The target is uridylate kinase from Blochmanniella floridana.

Target sequence: MEYKINPIYRRIMLKISGEALQGTENFGVDSSILDRMVLEIKELVNIGVQIGMIIGGGNLFRGSRLVQFGMNKVIGDHIGMLATIMNGLVMHNALHRVYVDSSVMSAIPLQGVCDNYNWMRAIDLLSNNKVVIFGAGTGNPFFTTDSAACLRGIEISANAVFKATKVDGVFAHDPIQYPNHNIALYEQLSYQDVLQRELKVMDLTAFALARDHNLPIHIFNINKVGALKRIIMGYREGTVITK

Starting minibinder sequence: NDEEAFAAFQDEFREIVRAFLDDWDDAYYDRRRRRRRRGDRRLRRAFERFEDAVLRALERARKRSLR

Backbone model:
């Protein structure tokens, strides 16, 4: 398939769950998924798309082992934030190896490991076609990485937020829980549709942020090669949620 | 106290991250030299060592918090 030259978005926020990068690995990152993602990111950067990224931390710190330490919720949330920094550093390293400039910025200070988050510096880096990876979410316990993606997307004036998932988009029923060939994918939804139909897109806080700032939300399948680029080039793929 | 325990953990975490990045970079370099299966195995071990180091650091922090 030959891609159009003119992307429909100049700047995006890309959220990838840690589980999406984990693939079929029991722990950590699937190197084949990582390799493919960095090449797809490179293609977008090369055509002038500015990319902010957030990567969840769910692929690290196997849950049963963490539970045995009996940590309180605040400490657990901070460990999760550190996991996102780790995934960001892995992505940064992989991008560097394919000659894509990037910077990791953390909402929690981690001197000697990465820069502190600064929205003006993030915008400057993005404007110069450098990828910016935001670590440690909002820096506050109790907020999700989806909330962080929406917040950071608004702060950097992203044109849309993209949520990379393991499913093709938003369905009337969960296609994994109801493996029925008659379940139709919603290609387009309004924010009102999502709320009225109680569709599971992201946590309510994240969704309300996007809705209140008219930030389009794209949901797509990370395992479909080229899906992100097809959406950015204006082809119908996954689900888009707008006003 | 919890503040001192978390600060000590953050210091240890910095060093754990640096050690991981060395392991990761070396394994990824090995993978690029057409030893894909060996490189993949080394990448998994880098993550395993990272997890183990973090869990040990967390246990030290938990004990410190109890003092």
């Amino acid at each position: 398939m030959e891609y159009k030259i003119n992307p429909i978005y100049r700047r995006i926020m890309l959220k990838i769950s840690g589980e999406a990068l984990q693939g079929t690995e029991n722990f950590g990152v699937d190197s084949s998924i990582l390799d493919r993602m960095v090449l797809e990111i490179k293609e977008l950067v090369n055509i002038g798309v500015q990319i902010g990224m957030i990567i969840g931390g769910g692929n690290l710190f196997r849950g049963s082992r963490l539970v045995q330490f009996g940590m309180n919720k605040v400490i657990g949330d901070h460990i999760g934030m550190l996991a996102t920094i780790m995934n960001g550093l892995v992505m940064h390293n992989a991008l560097h190896r394919v000659y894509v400039d990037s910077s990791v910025m953390s909402a929690i200070p981690l001197q000697g490991v990465c820069d502190n988050y600064n929205w003006m510096r993030a915008i400057d880096l993005l404007s110069n076609n450098k990828v910016v990876i935001f670590g440690a979410g909002t820096g506050n316990p109790f907020f999700t990485t989806d909330s962080a993606a929406c917040l950071r997307g608004i702060e950097i004036s992203a044109n849309a937020v993209f949520k990379a998932t393991k499913v093709d988009g938003v369905f009337a029923h969960d296609p994994i829980q109801y493996p029925n060939h008659n379940i139709a994918l919603y290609e387009q939804l309004s924010y009102q549709d999502v709320l009225q139909r109680e569709l599971k897109v992201m946590d309510l806080t994240a969704f309300a942020l996007a809705r209140d700032h008219n930030l389009p939300i794209h949901i797509f399948n990370i395992n479909k090669v080229g899906a992100l680029k097809r959406i950015i080039m204006g082809y119908r793929e996954g689900t888009v949620i707008t006003k | 106290n919890d503040e001192e325990a978390f600060a000590a953990f953050q210091d240890e975490f910095r060093e754990i991250v640096r050690a991981f990045l060395d392991d990761w970079d070396d394994a990824y370099y090995d993978r690029r030299r057409r030893r894909r299966r060996r490189g993949d195995r080394r990448l998994r071990r880098a993550f395993e060592r990272f997890e183990d180091a973090v869990l040990r650091a967390l246990e030290r922090a938990r004990k410190r918090s109890l003092r």

All structures and outcomes here come from computational prediction, not from an assay.

## Mutant 1

Q: How does binding shift, if at all, with W24Y+D25E+E59A?

A: It is predicted to stay about level, so the starting design stands. Binder Tyr24 keeps target Val90 and hydrogen-bonds to Arg97, but gives up Leu34 and Asn93. The salt bridge from binder position 25 to target Arg97 disappears, and Ala59 hardly reaches target Phe69.

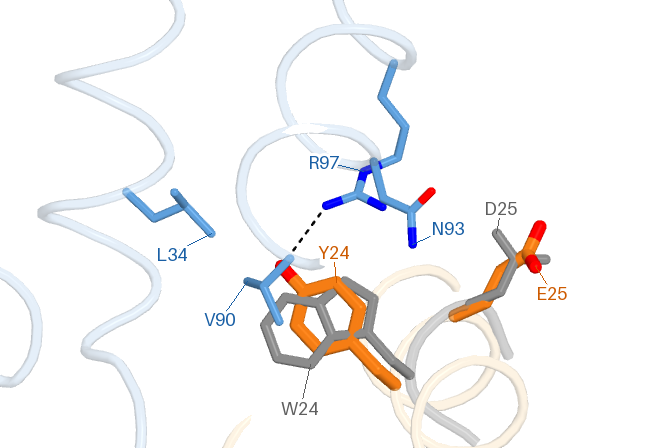
W24Y+D25E beside target Leu34, Val90, Asn93 and Arg97, with old side chains gray, new ones orange and target residues blue. These views use one predicted model apiece and draw its polar contacts as dashes; the text follows the consensus of the predictions, so the two can differ.

## Mutant 2

Q: What happens to binding when the binder carries F47E?

A: Predicted binding deteriorates. Binder Phe47 lies against target Phe27, Gly28, Val29 and Leu60; with glutamate there, the binder cannot be placed reliably. This largely nonpolar patch probably cannot repay the cost of burying a charge.

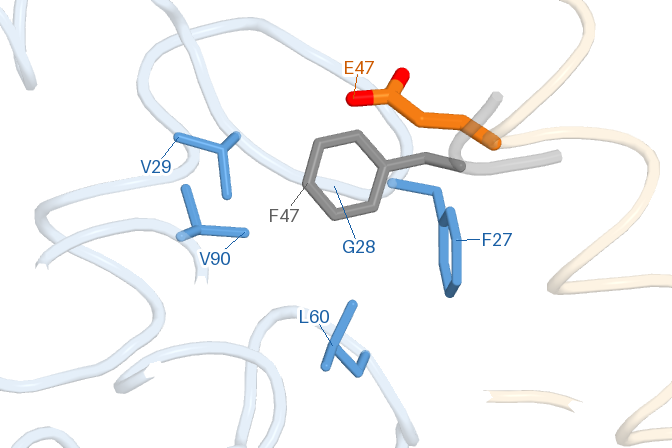
F47E beside target Phe27, Gly28, Val29 and Leu60.

## Mutant 3

Q: Would R14Y+D25T+R32M help or hurt the interaction?

A: Hurt, by prediction. The binder docks differently, its position 14 trading a hydrogen bond to the target's Gln111 backbone for contacts with His78 and Ile108. Neutral Thr25 loses the salt bridge to target Arg97, while binder position 32 stays peripheral. No single substitution can be blamed.

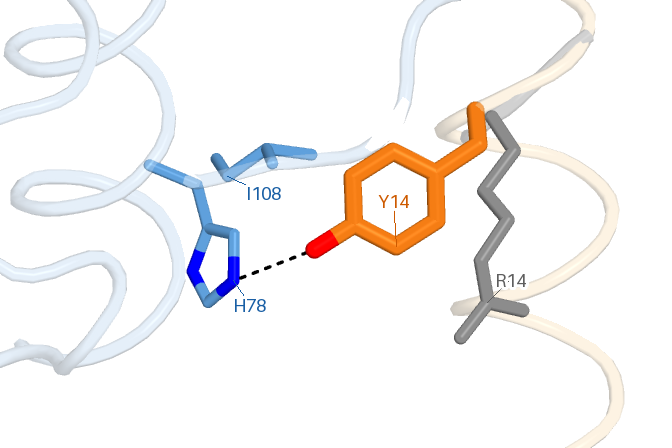
R14Y near target His78 and Ile108, with the old binder laid onto the new pose.

## Mutant 4

Q: Does binding shift with W24L+Y28Q+F47H?

A: It shifts downward in the prediction, and no dependable binding arrangement emerges. Three aromatic contacts are altered together: binder Trp24 on target Leu34 and Val90, Tyr28 on target Asp35 and Arg97, and Phe47 on the target's Phe27 patch. Histidine may be too polar for that patch.

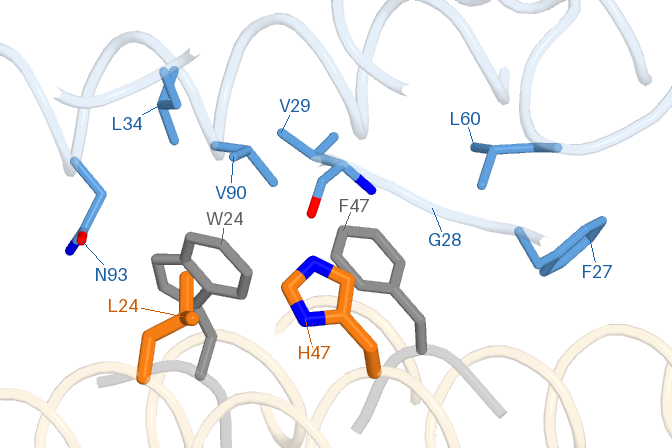
W24L+F47H near target Phe27, Val29, Leu34, Leu60 and Val90.

## Mutant 5

Q: What happens to binding with R44N+E51D+L55W?

A: It is expected to stay level. Binder Asn44 loses the salt bridge to target Glu25, while Asp51, still acidic, pairs with target Arg62 as well as Arg65. Binder Trp55 covers target Arg65 and Phe69 as leucine does, suggesting room for bulk there.

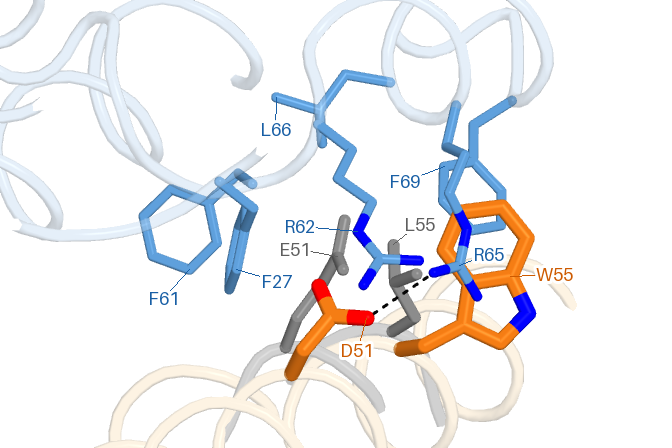
E51D+L55W beside target Phe27, Arg62, Arg65 and Phe69.

## Mutant 6

Q: Would F13M+F20N+R31Y help or hurt?

A: It is predicted to hurt. Binder Met13 keeps target Leu82 but loses Leu110, and polar Asn20 largely abandons target Met86 and Val90. Binder Tyr31 rests on target Asp35 without arginine's salt bridge. Reduced hydrophobic cover and the missing charge pair could both contribute.

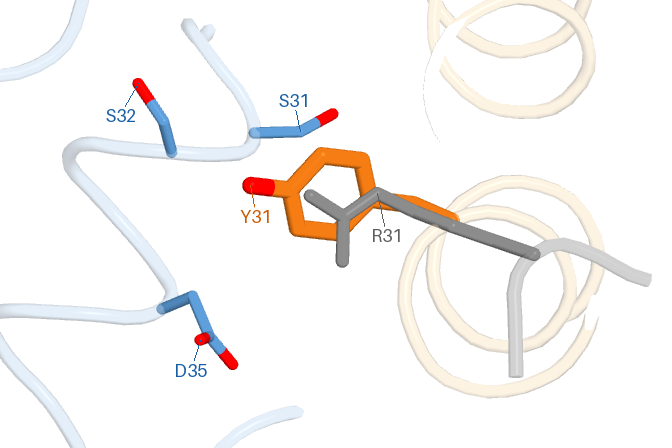
R31Y beside target Ser31, Ser32 and Asp35.

## Mutant 7

Q: Which way, if any, does V17W+F47Y+E48L shift binding?

A: Sharply downward, by prediction, with no trustworthy placement of the binder. Binder Val17 only grazes target Leu89 and Val113, and Glu48 only grazes target Phe27. Tryptophan may crowd the first site, or the hydroxyl of Tyr47 may sit badly on the nonpolar patch that phenylalanine covers. The starting design remains the best design so far.

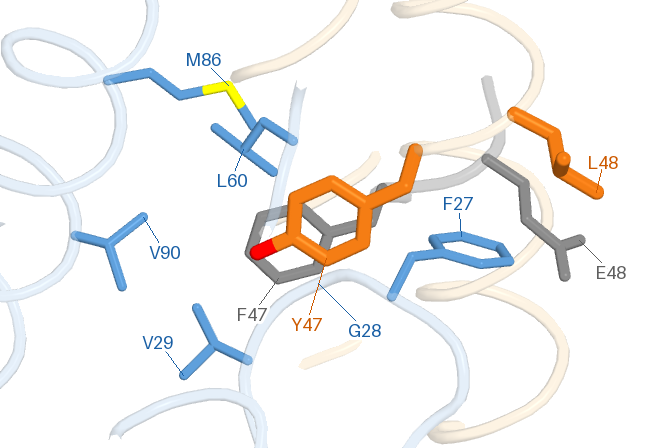
F47Y+E48L near target Phe27, Val29, Leu60 and Met86.

## Mutant 8

Q: What happens to binding when the binder carries L43I?

A: Predicted binding improves greatly, making this the best design so far. Leucine skims target Ser31, and isoleucine skims Val29 too, which hardly explains the gain. The change in branching may settle neighboring side chains: binder Tyr28, Phe47 and Phe50 now reach target Leu34, Met86 and Phe27, respectively.

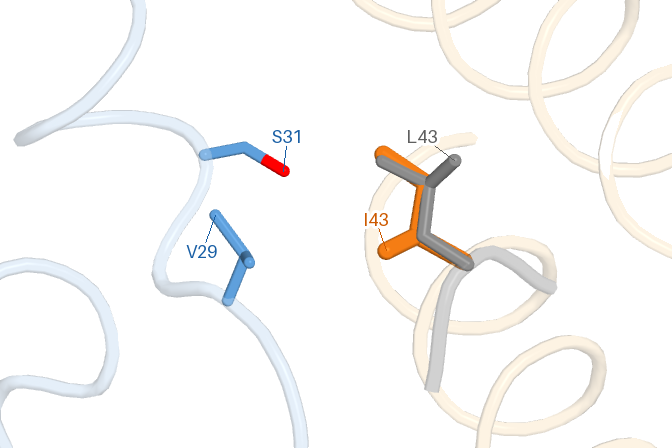
L43I beside target Val29 and Ser31.

## Mutant 9

Q: Would adding F6W+Y28W+A61Y help or hurt?

A: Help, by prediction, and all three are carried forward. The binder shifts on the target. Its Trp6 keeps target His78, adds Ile108 and hydrogen-bonds to the Pro109 backbone, which a phenylalanine ring cannot do. Binder Tyr61 reaches target Val74, where alanine has no lasting contact, while Trp28 retains only target Arg97. Their individual shares are unknown.

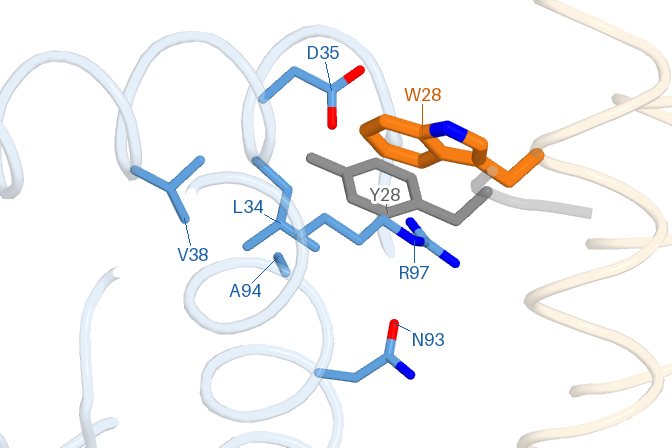
Y28W near target Leu34, Asp35, Ala94 and Arg97.

## Mutant 10

Q: How does binding shift, if at all, with D25E+W28E+F47M?

A: It hardly shifts in the prediction, and the substitutions are not kept. Binder Glu25 preserves the bonds to target Asn93 and Arg97. Binder Glu28 hydrogen-bonds to target Ser31 but sits near the similarly charged Asp35. Binder Met47 still covers target Phe27 and Val29, suggesting that this patch needs a nonpolar partner more than a ring.

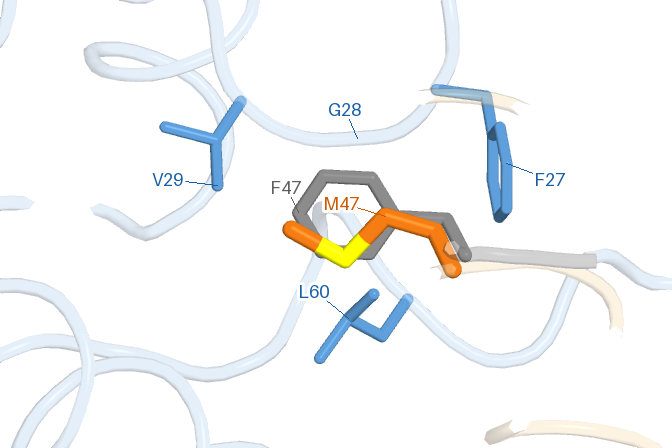
F47M beside target Phe27, Gly28, Val29 and Leu60.

## Mutant 11

Q: What happens to binding with F50V+E51L+L55I?

A: Predicted binding deteriorates badly. All three binder positions lose target Phe61, and Leu51 also forfeits the salt bridge and backbone hydrogen bond with target Arg62. Uncovering that ring while removing polar anchors is a plausible cause.

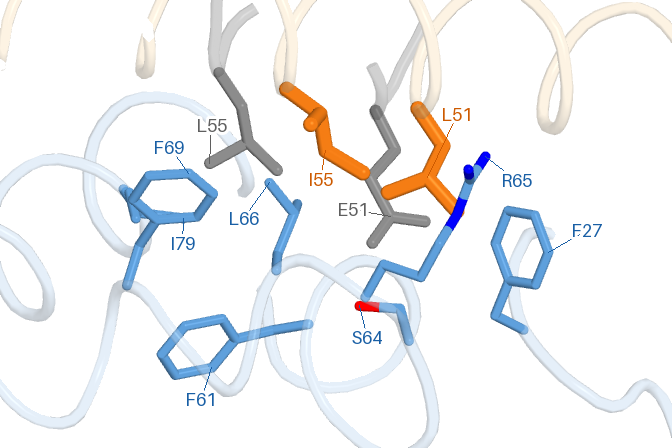
E51L+L55I near target Phe61, Arg65, Leu66 and Phe69.

## Mutant 12

Q: Would F13Y+I43L+V54I help or hurt?

A: It is predicted to hurt a great deal. Binder Tyr13 hydrogen-bonds to the target's Leu82 backbone but loses Ile85, while binder positions 43 and 54 keep their partners. Undoing L43I is a natural suspect, though a hydroxyl among nonpolar residues may also be costly.

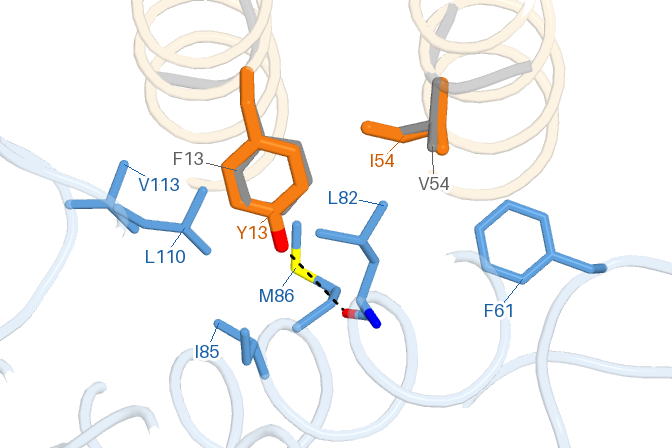
F13Y+V54I near target Phe61, Leu82, Ile85 and Leu110.

## Mutant 13

Q: Does binding shift with W28Y?

A: Not appreciably, by prediction, so Trp28 stays in the binder. Tyrosine keeps target Arg97, adds Ser31 and hydrogen-bonds to Asp35, without evident benefit. This suggests that the gain in mutant 9 owes more to its other substitutions.

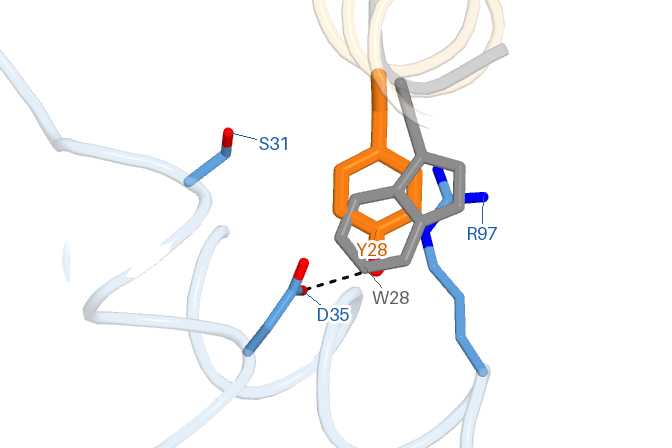
W28Y beside target Ser31, Asp35 and Arg97.

## Mutant 14

Q: What happens to binding when the binder carries R62Q?

A: It is expected to stay level, and the binder keeps its Arg62. Glutamine touches target Val74 as arginine does, and hydrogen-bonds to Asn72 instead of resting against it. Positive charge appears unnecessary here.

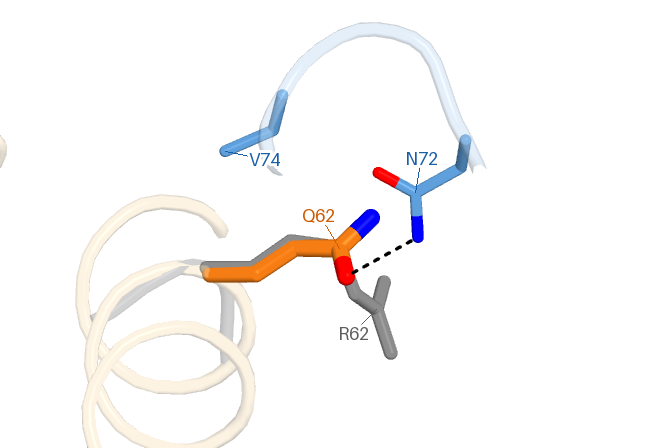
R62Q beside target Asn72 and Val74.

## Mutant 15

Q: Would Q10L+D25E+W28Q help or hurt?

A: Neither, really, in the prediction, so the best design so far is unchanged. Binder Leu10 trades hydrogen bonds to the target backbone at Leu110 and Gln111 for nonpolar contact with Leu82, perhaps an even exchange. Binder Glu25 keeps aspartate's partners, and Gln28 stays on target Arg97 while hydrogen-bonding to Ser31.

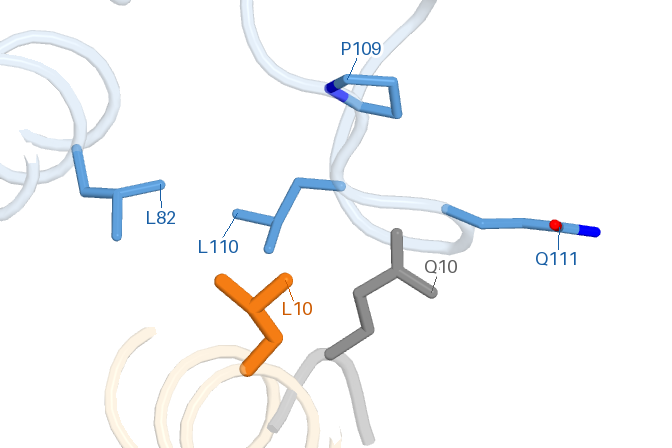
Q10L near target Leu82, Pro109, Leu110 and Gln111.

## Mutant 16

Q: Which way, if any, does F13W+F50W+V54T shift binding?

A: Slightly upward, by prediction, and the substitutions are kept. Binder Trp13 covers the same target residues as phenylalanine, and Thr54 stays on target Phe61. Binder Trp50 holds target Phe61 and Met86 and adds Leu60. Larger rings may fill these hydrophobic surfaces a little better, though no substitution is tested alone.

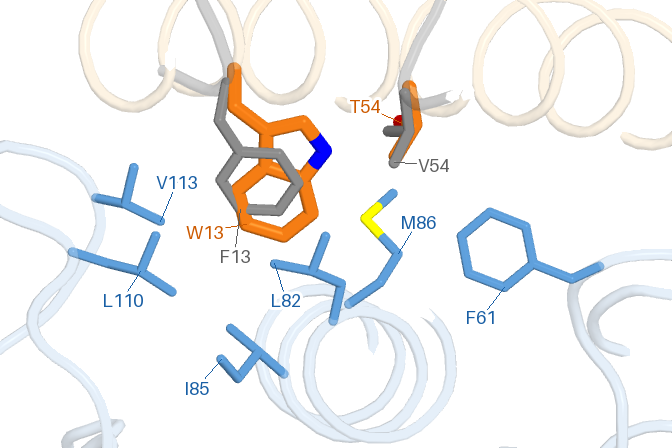
F13W+V54T near target Phe61, Leu82, Ile85, Leu110 and Val113.

## What the target favors

The best design overall carries F6W+F13W+Y28W+L43I+F50W+V54T+A61Y and is predicted to bind far better than the start.

Final sequence: NDEEAWAAFQDEWREIVRAFLDDWDDAWYDRRRRRRRRGDRRIRRAFERWEDATLRALERYRKRSLR

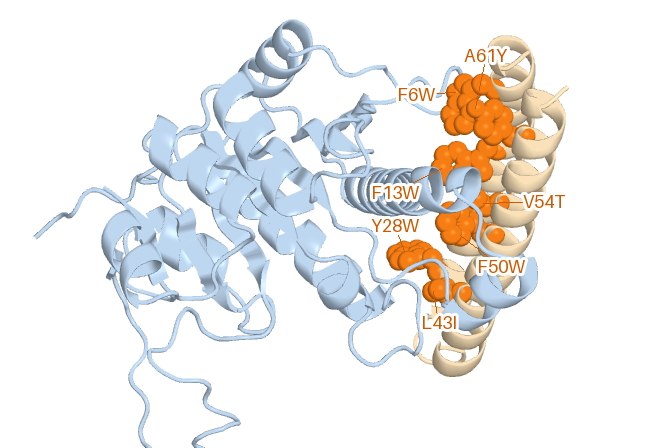
The final complex, with the target pale blue, the binder pale orange and side chains that differ from the start as orange spheres.

The predictions favor broad hydrophobic cover from both binder helices. On the first, Trp6 meets target His78, Ile108 and the Pro109 backbone, Trp13 meets target Leu82 and Ile85, and Phe20 and Trp24 share target Val90. On the second, they favor phenylalanine or methionine at 47 against target Phe27 and Val29, a large aromatic at 50 against target Phe61 and Met86, and isoleucine at 43, despite its light contact.

Around this core, the favored designs keep an acid at binder position 51 near target Arg62 and Arg65, and arginine at binder position 31 near target Asp35. Binder positions 28 and 62 tolerate variety. The clearest thing to avoid is an acid at binder position 47. On the weaker evidence of combined substitutions, the predictions also disfavor polar rings at 13 or 47, a small polar residue at 20, and changes that uncover target Phe61.